Nanobody changes against a Pseudomonas phage tail assembly chaperone-like protein

The site on this target, a phage tail assembly chaperone-like domain-containing protein from Pseudomonas, posed a problem of mixed chemistry. Its helical surface set hydrophobic side chains among acidic and basic ones, and covering the former risked cutting the latter off from water. All structures and effects on binding described here came from computational prediction, with no laboratory measurement.

Target sequence: MPYVQRTESGRIFGQFANLQPGFAEEWIEEGSPELSPIDPDQLALAERVWRDGELVAVMWLRERHRDQLEIEAPTTLTGEQFKELLVYMQALRDWPQSPDFPASQHRPISPTWLAGQIE

Starting nanobody: QVQLVESGGGLVQPGGSLRLSCAASGIDIIILLAGWYRQAPGKQRELVARSPLFDPAEYADSVKGRFTISRDNDKSTVYLQMNSLKPEDTAVYYCNIISMSRLTYEISESWGQGTQVTVSS

Structure prediction before any mutation:
């Protein structure tokens, strides 16, 4: 059933019904010992850790935009991109309260332009 | 890869205190989840404390009010302050972190080699 996302140490960190390019491309058969039993508390913890990592990865973009506005400099992100960033960050903060939590396939989706901005 | 160096274990009398340290090195990282586990002889490894980055710390019932997990993200170091130690706290204590590379954003899990804590008269 699932495509899985692993940490560098090999621990399963996310599960998806469909292949996720770039981060969950490994198929694991249903019934694999690695999948069963999946502790619901462990799955929820993994999703919170993923969410925290995403927030940290993009937080500097928000701070840069605000700094640029404060000094009246040209902003690197457009106003629309900044709004999309804030919506994404809010969705990340709300992820643990989502009715779909902790199903990895329902994670908030980042803006498509975001990958080009992360150095 | 992340390497963890634990320190601060030792022998202490009941009622005493110890502070465990776990320093992460090897790459420029952000600690997303810090944790301490322990294993006494003949027992399974059990969670003692864990500290998510953006949520309150969680503790095993047996250590609540006596142990405090903390971290210094600038030093990539995790601490466990252990007060009012009891003989049943005797165990090997293991540091566990889930970290993200500041360079690649890859997430990894790392375990320390363990540090012995012995609470005995």

Numbering ran sequentially along each chain, without an antibody scheme. Every change was to the binder, and each mutant was built from and compared with the working design, the best so far.

The first mutant, L32K with L53H, was predicted to be very harmful. Binder L32 in CDR1 had rested on target V49 and G53, and L53 in CDR2 on target D52. The mutant could not be placed reliably, perhaps because lysine brought charge to a nonpolar patch.

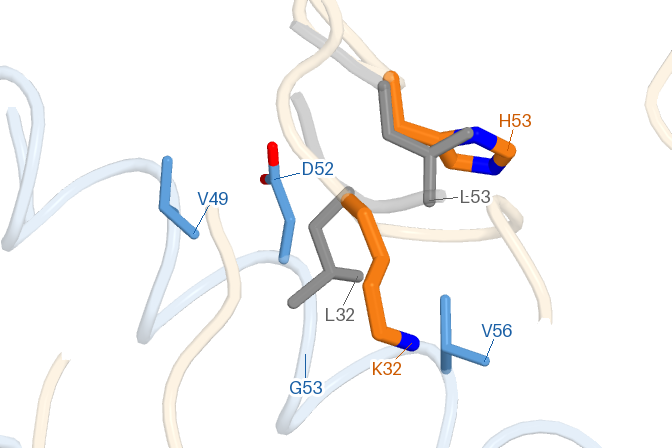
L32K and L53H on the earlier pose near target V49, D52, G53 and V56, with old side chains gray, new ones orange and target residues blue. The close-ups each come from a single predicted structure, whose polar contacts are dashed; the description keeps to bonds found in a majority of the models.

R50S, F54Y and E109L together were also predicted to do great harm. Binder R50 had touched target L45, F54 had covered target D52, L55, V56 and M59, and E109 had formed a salt bridge with target R11. No dependable pose emerged to show which change mattered.

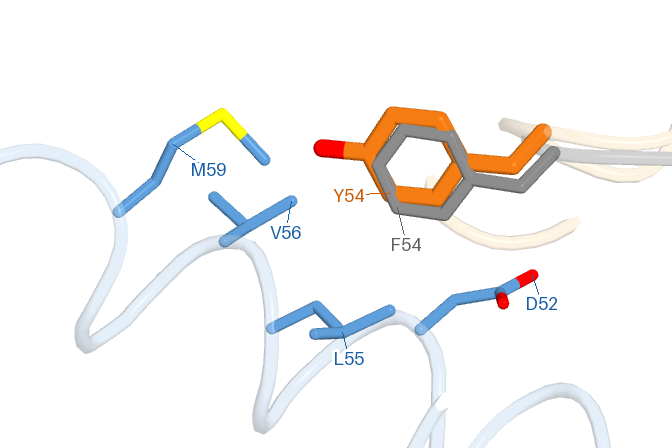
F54Y on the earlier pose, beside target D52, L55, V56 and M59.

Pairing L32R with P52E was predicted to be strongly harmful, and left the binder's placement uncertain. Arginine may have suited target V49 and G53 poorly, while glutamate put an acid where binder P52 had grazed target D52.

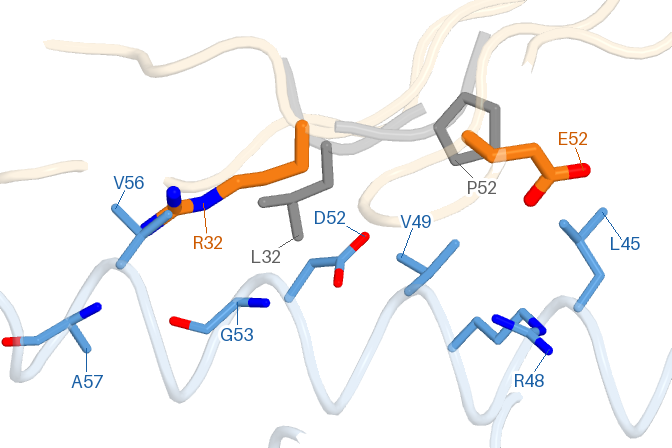
L32R and P52E on the earlier pose, near target V49, D52 and G53.

F54Y, I98Y and Y105R were predicted to be helpful as a set, and entered the working design. Binder I98 in CDR3 had scarcely reached target R11 and V49, whereas Y98 lay against both and hydrogen-bonded to target Q42. Binder Y54 kept target D52 and L55 but lost V56 and M59, and R105 retained target A57 and I118. The longer reach at position 98 was a plausible cause, although it was not tested alone.

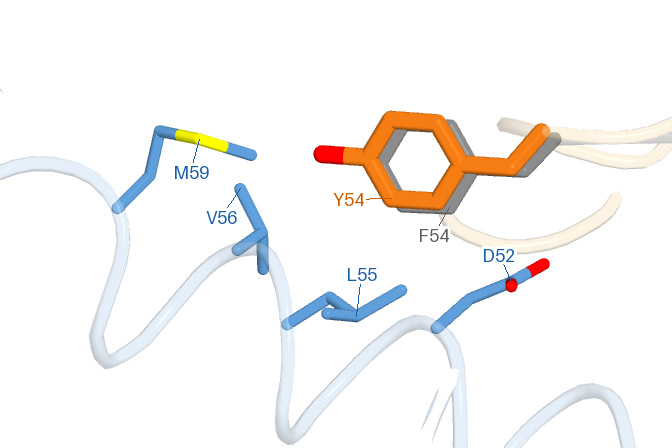
F54Y beside target D52, L55, V56 and M59.

For L53D with A57P, the predicted effect was very harmful. Binder D53 only brushed target D52, where leucine had packed, and position 57 had no stable contact in either form. The binder shifted, and its Y98 lost target R11 and Q42. The contacts did not reveal which change was responsible.

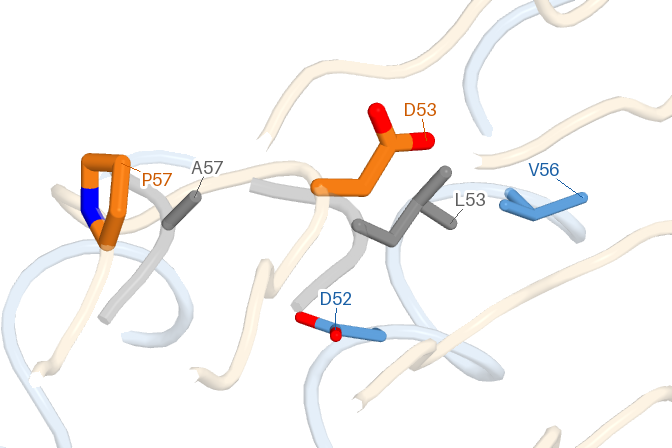
L53D and A57P with target D52 and V56.

The R50K and Y54W mutant was predicted to be highly harmful. Tryptophan added target V56 and M59 to the tyrosine's contacts, but lysine lost the arginine's hold on target L45, and binder Y98 left target R11. Broader coverage at position 54 evidently did not ensure a better design.

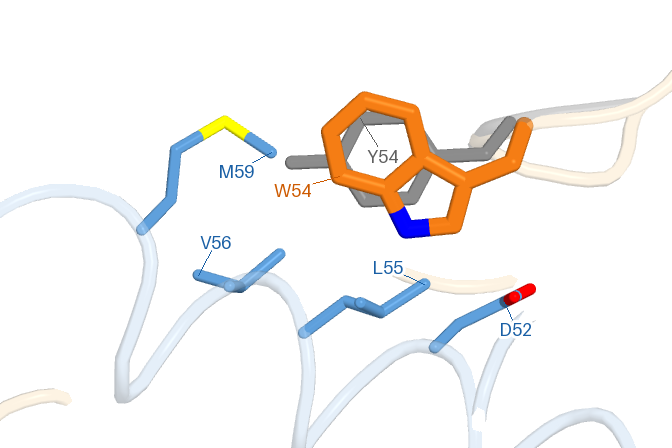
Y54W with target D52, L55, V56 and M59, the old binder overlaid on the new pose.

L33N with P52V was predicted to cause substantial harm. Binder L33 had spanned target L45 and V49, but asparagine kept only V49 and the pose moved. Valine, like proline, hardly met target D52. A polar amide was probably a poor replacement for leucine against two hydrophobic side chains.

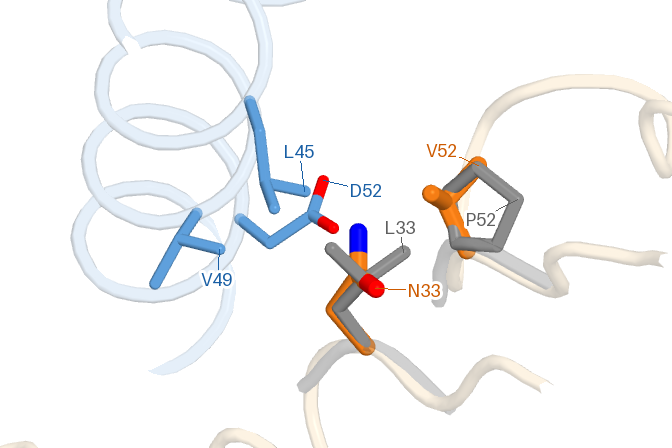
L33N and P52V with target L45, V49 and D52, the old binder overlaid on the new pose.

L32E with Y98A was predicted to be severely harmful, with no trustworthy pose. The pair put a charge where leucine had met target V49 and G53, and removed the side chain that reached target R11, Q42 and V49. Either could have been costly.

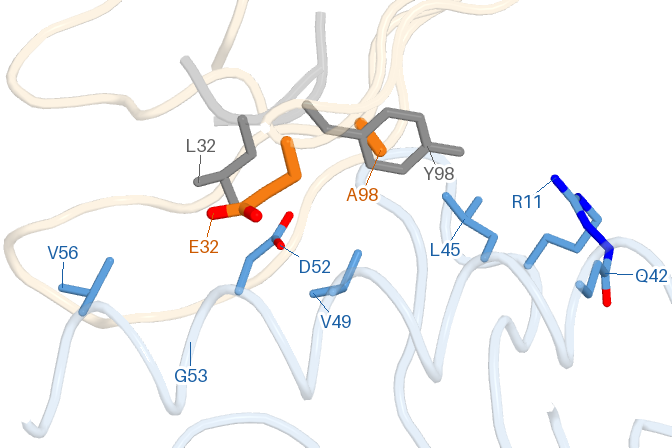
L32E and Y98A near target R11, Q42, V49 and G53.

The changes I107F and E109S were predicted to be very harmful. Binder I107 had made a backbone hydrogen bond with target E8 and leaned on target F13, but in the shifted pose phenylalanine met target G53 instead. Serine lost the salt bridge to target R11 and the backbone bond to target S9. These loop contacts may have helped hold CDR3 in place.

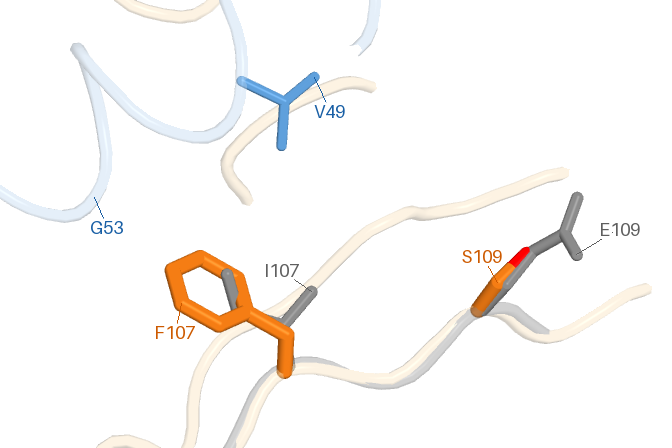
I107F and E109S with target V49 and G53, the old binder overlaid on the new pose.

Combining Y54D with R105S was predicted to do great harm. Aspartate only skimmed target L55 and R93, where the ring had covered target D52 and L55, and serine lost target A57 and I118. Both replacements were probably too short to preserve the packing.

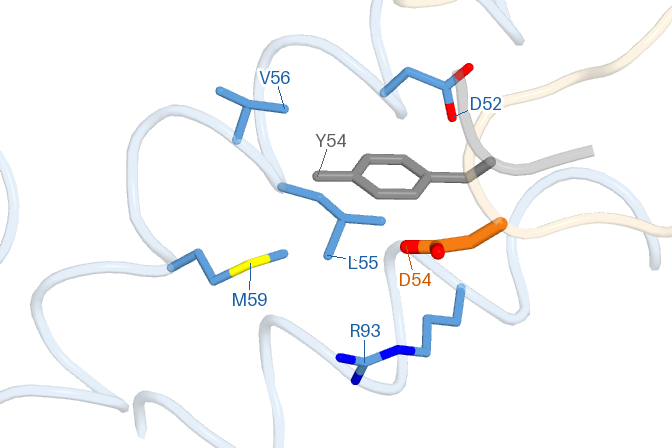
Y54D among target D52, L55, V56, M59 and R93.

L32K with Y54K was predicted to be strongly harmful. The binder adopted a different pose, with K32 against target I71 and K54 lacking a steady partner. The original site apparently accommodated lysines poorly in place of leucine and an aromatic ring.

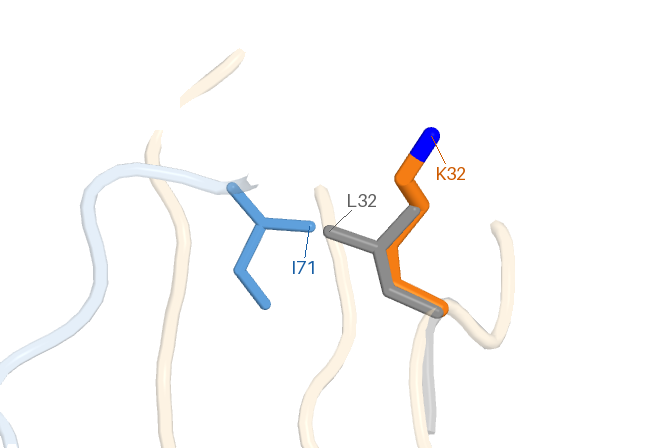
L32K with target I71, the old binder overlaid on the new pose.

A mutant carrying L32F, Y98P and R105G was predicted to be very harmful and could not be positioned with confidence. Phenylalanine may have crowded target V49 and G53, proline removed a contacting ring and a backbone hydrogen-bond donor, and glycine left no side chain for target A57 and I118.

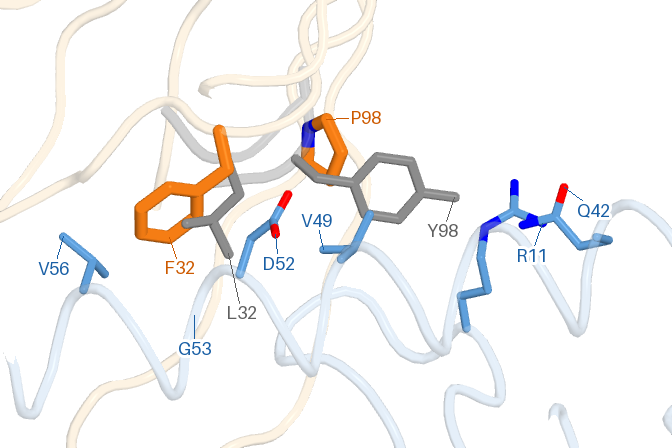
L32F and Y98P on the earlier pose, near target R11, Q42, V49 and G53.

Together, Y54D and E109Q were predicted to be highly harmful. Aspartate set a negative charge near target D52, where the ring had packed, and glutamine lost the contacts with target R11 and S9. The pose shifted, and binder Y98 left target R11 and Q42. Repulsion and the missing salt bridge may both have contributed.

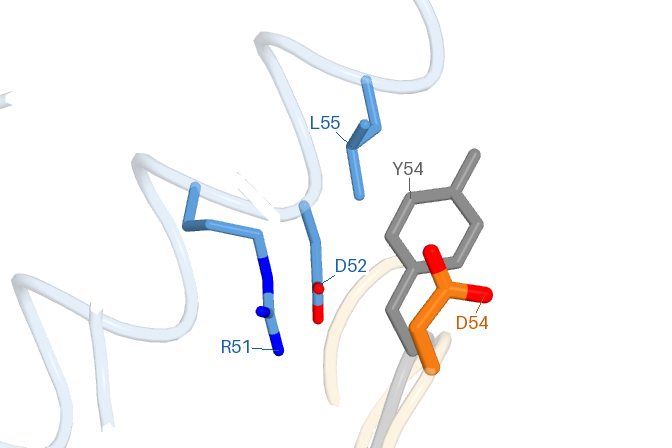
Y54D with target R51, D52 and L55, the old binder overlaid on the new pose.

L33I with P52G was predicted to be helpful, and both changes were kept. Isoleucine held target L45 and V49 and added R48, while glycine remained marginal at target D52. Binder L32 moved from target V49 to D52, Y98 moved from target R11 to L45, and M100 regained target V56, although L53 stopped packing against target D52. Different branching or a more flexible CDR2 may have let the binder settle better on the helix.

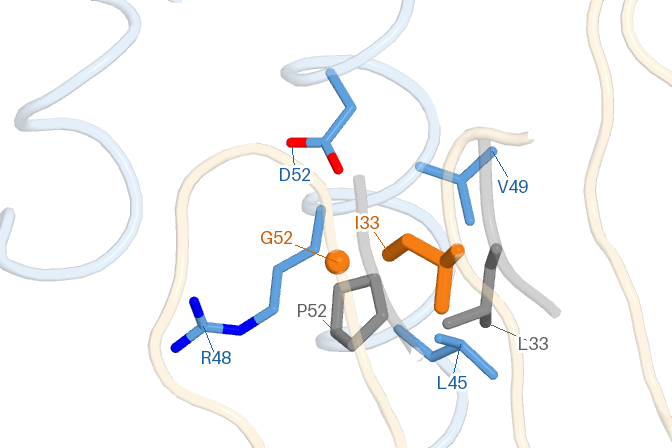
L33I and P52G with target L45, R48, V49 and D52.

L53D and Y98F were predicted to be helpful as a pair, and joined the working design. Binder L53 had made a backbone hydrogen bond to target D52, which aspartate merely grazed. Phenylalanine kept target L45 and V49, suggesting that the tyrosine hydroxyl was dispensable here. The benefit may have arisen nearby, as binder L32 gained target V56, I33 gained target D52, and Y54 formed a backbone hydrogen bond to target R51. The earlier harm from L53D with A57P therefore probably reflected the proline or the different background.

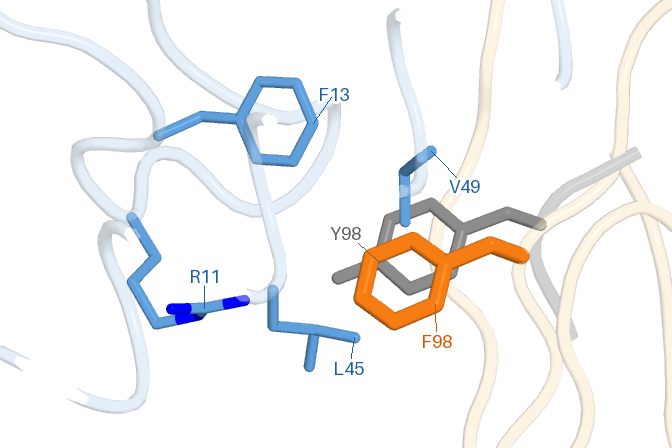
Y98F beside target R11, F13, L45 and V49.

With L32W and E106K, the predicted effect was severely harmful. Binder L32 had covered target D52, G53 and V56, but tryptophan found no lasting partner. Lysine removed a like charge near target E8 without forming a stable contact. In the shifted pose binder I31 took over the leucine's patch, while I30 lost target V56 and I33 lost target L45 and D52. Tryptophan was probably too bulky for that spot.

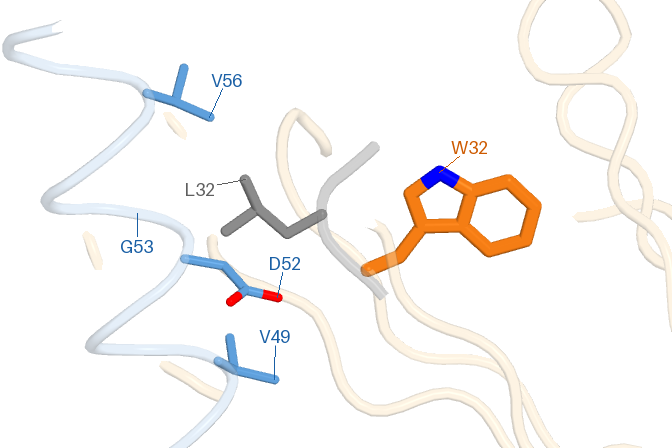
L32W near target V49, D52, G53 and V56.

The best design overall was the mutant that added L53D and Y98F. It differed from the start by L33I, P52G, L53D, F54Y, I98F and Y105R, and was predicted to be far better, with a confidently modelled interface.

Final nanobody: QVQLVESGGGLVQPGGSLRLSCAASGIDIIILIAGWYRQAPGKQRELVARSGDYDPAEYADSVKGRFTISRDNDKSTVYLQMNSLKPEDTAVYYCNIFSMSRLTREISESWGQGTQVTVSS

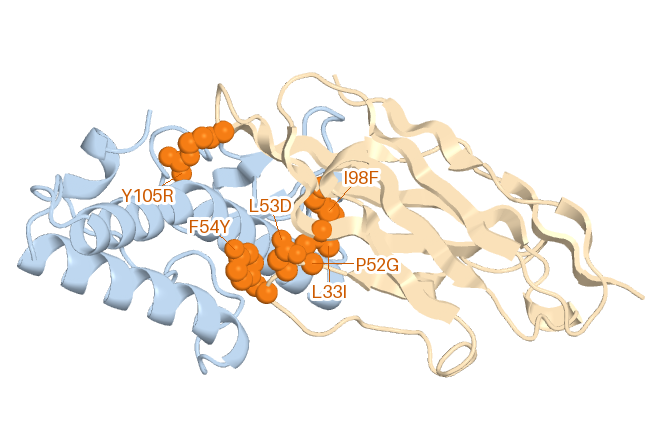
The final complex, with the target pale blue, the binder pale orange and the side chains that differ from the start as orange spheres.

The predictions favored hydrophobic side chains along the target helix: binder L32 over target D52, G53 and V56, I33 and an aromatic ring at 98 over target L45 and V49, and I30 and M100 at target V56. Position 54 suited tyrosine or phenylalanine against target D52 and L55. Around this core, the favored designs kept binder D55 paired with target R48 and R51, E109 with target R11, R50 against target L45, and a long side chain at 105 reaching target I118. The predictions disfavored charge or aromatic bulk at 32, a polar amide at 33, charge at 54, alanine or proline at 98, and loss of the acid at 109. Every mutant combined changes, so these preferences for individual positions remained inferences.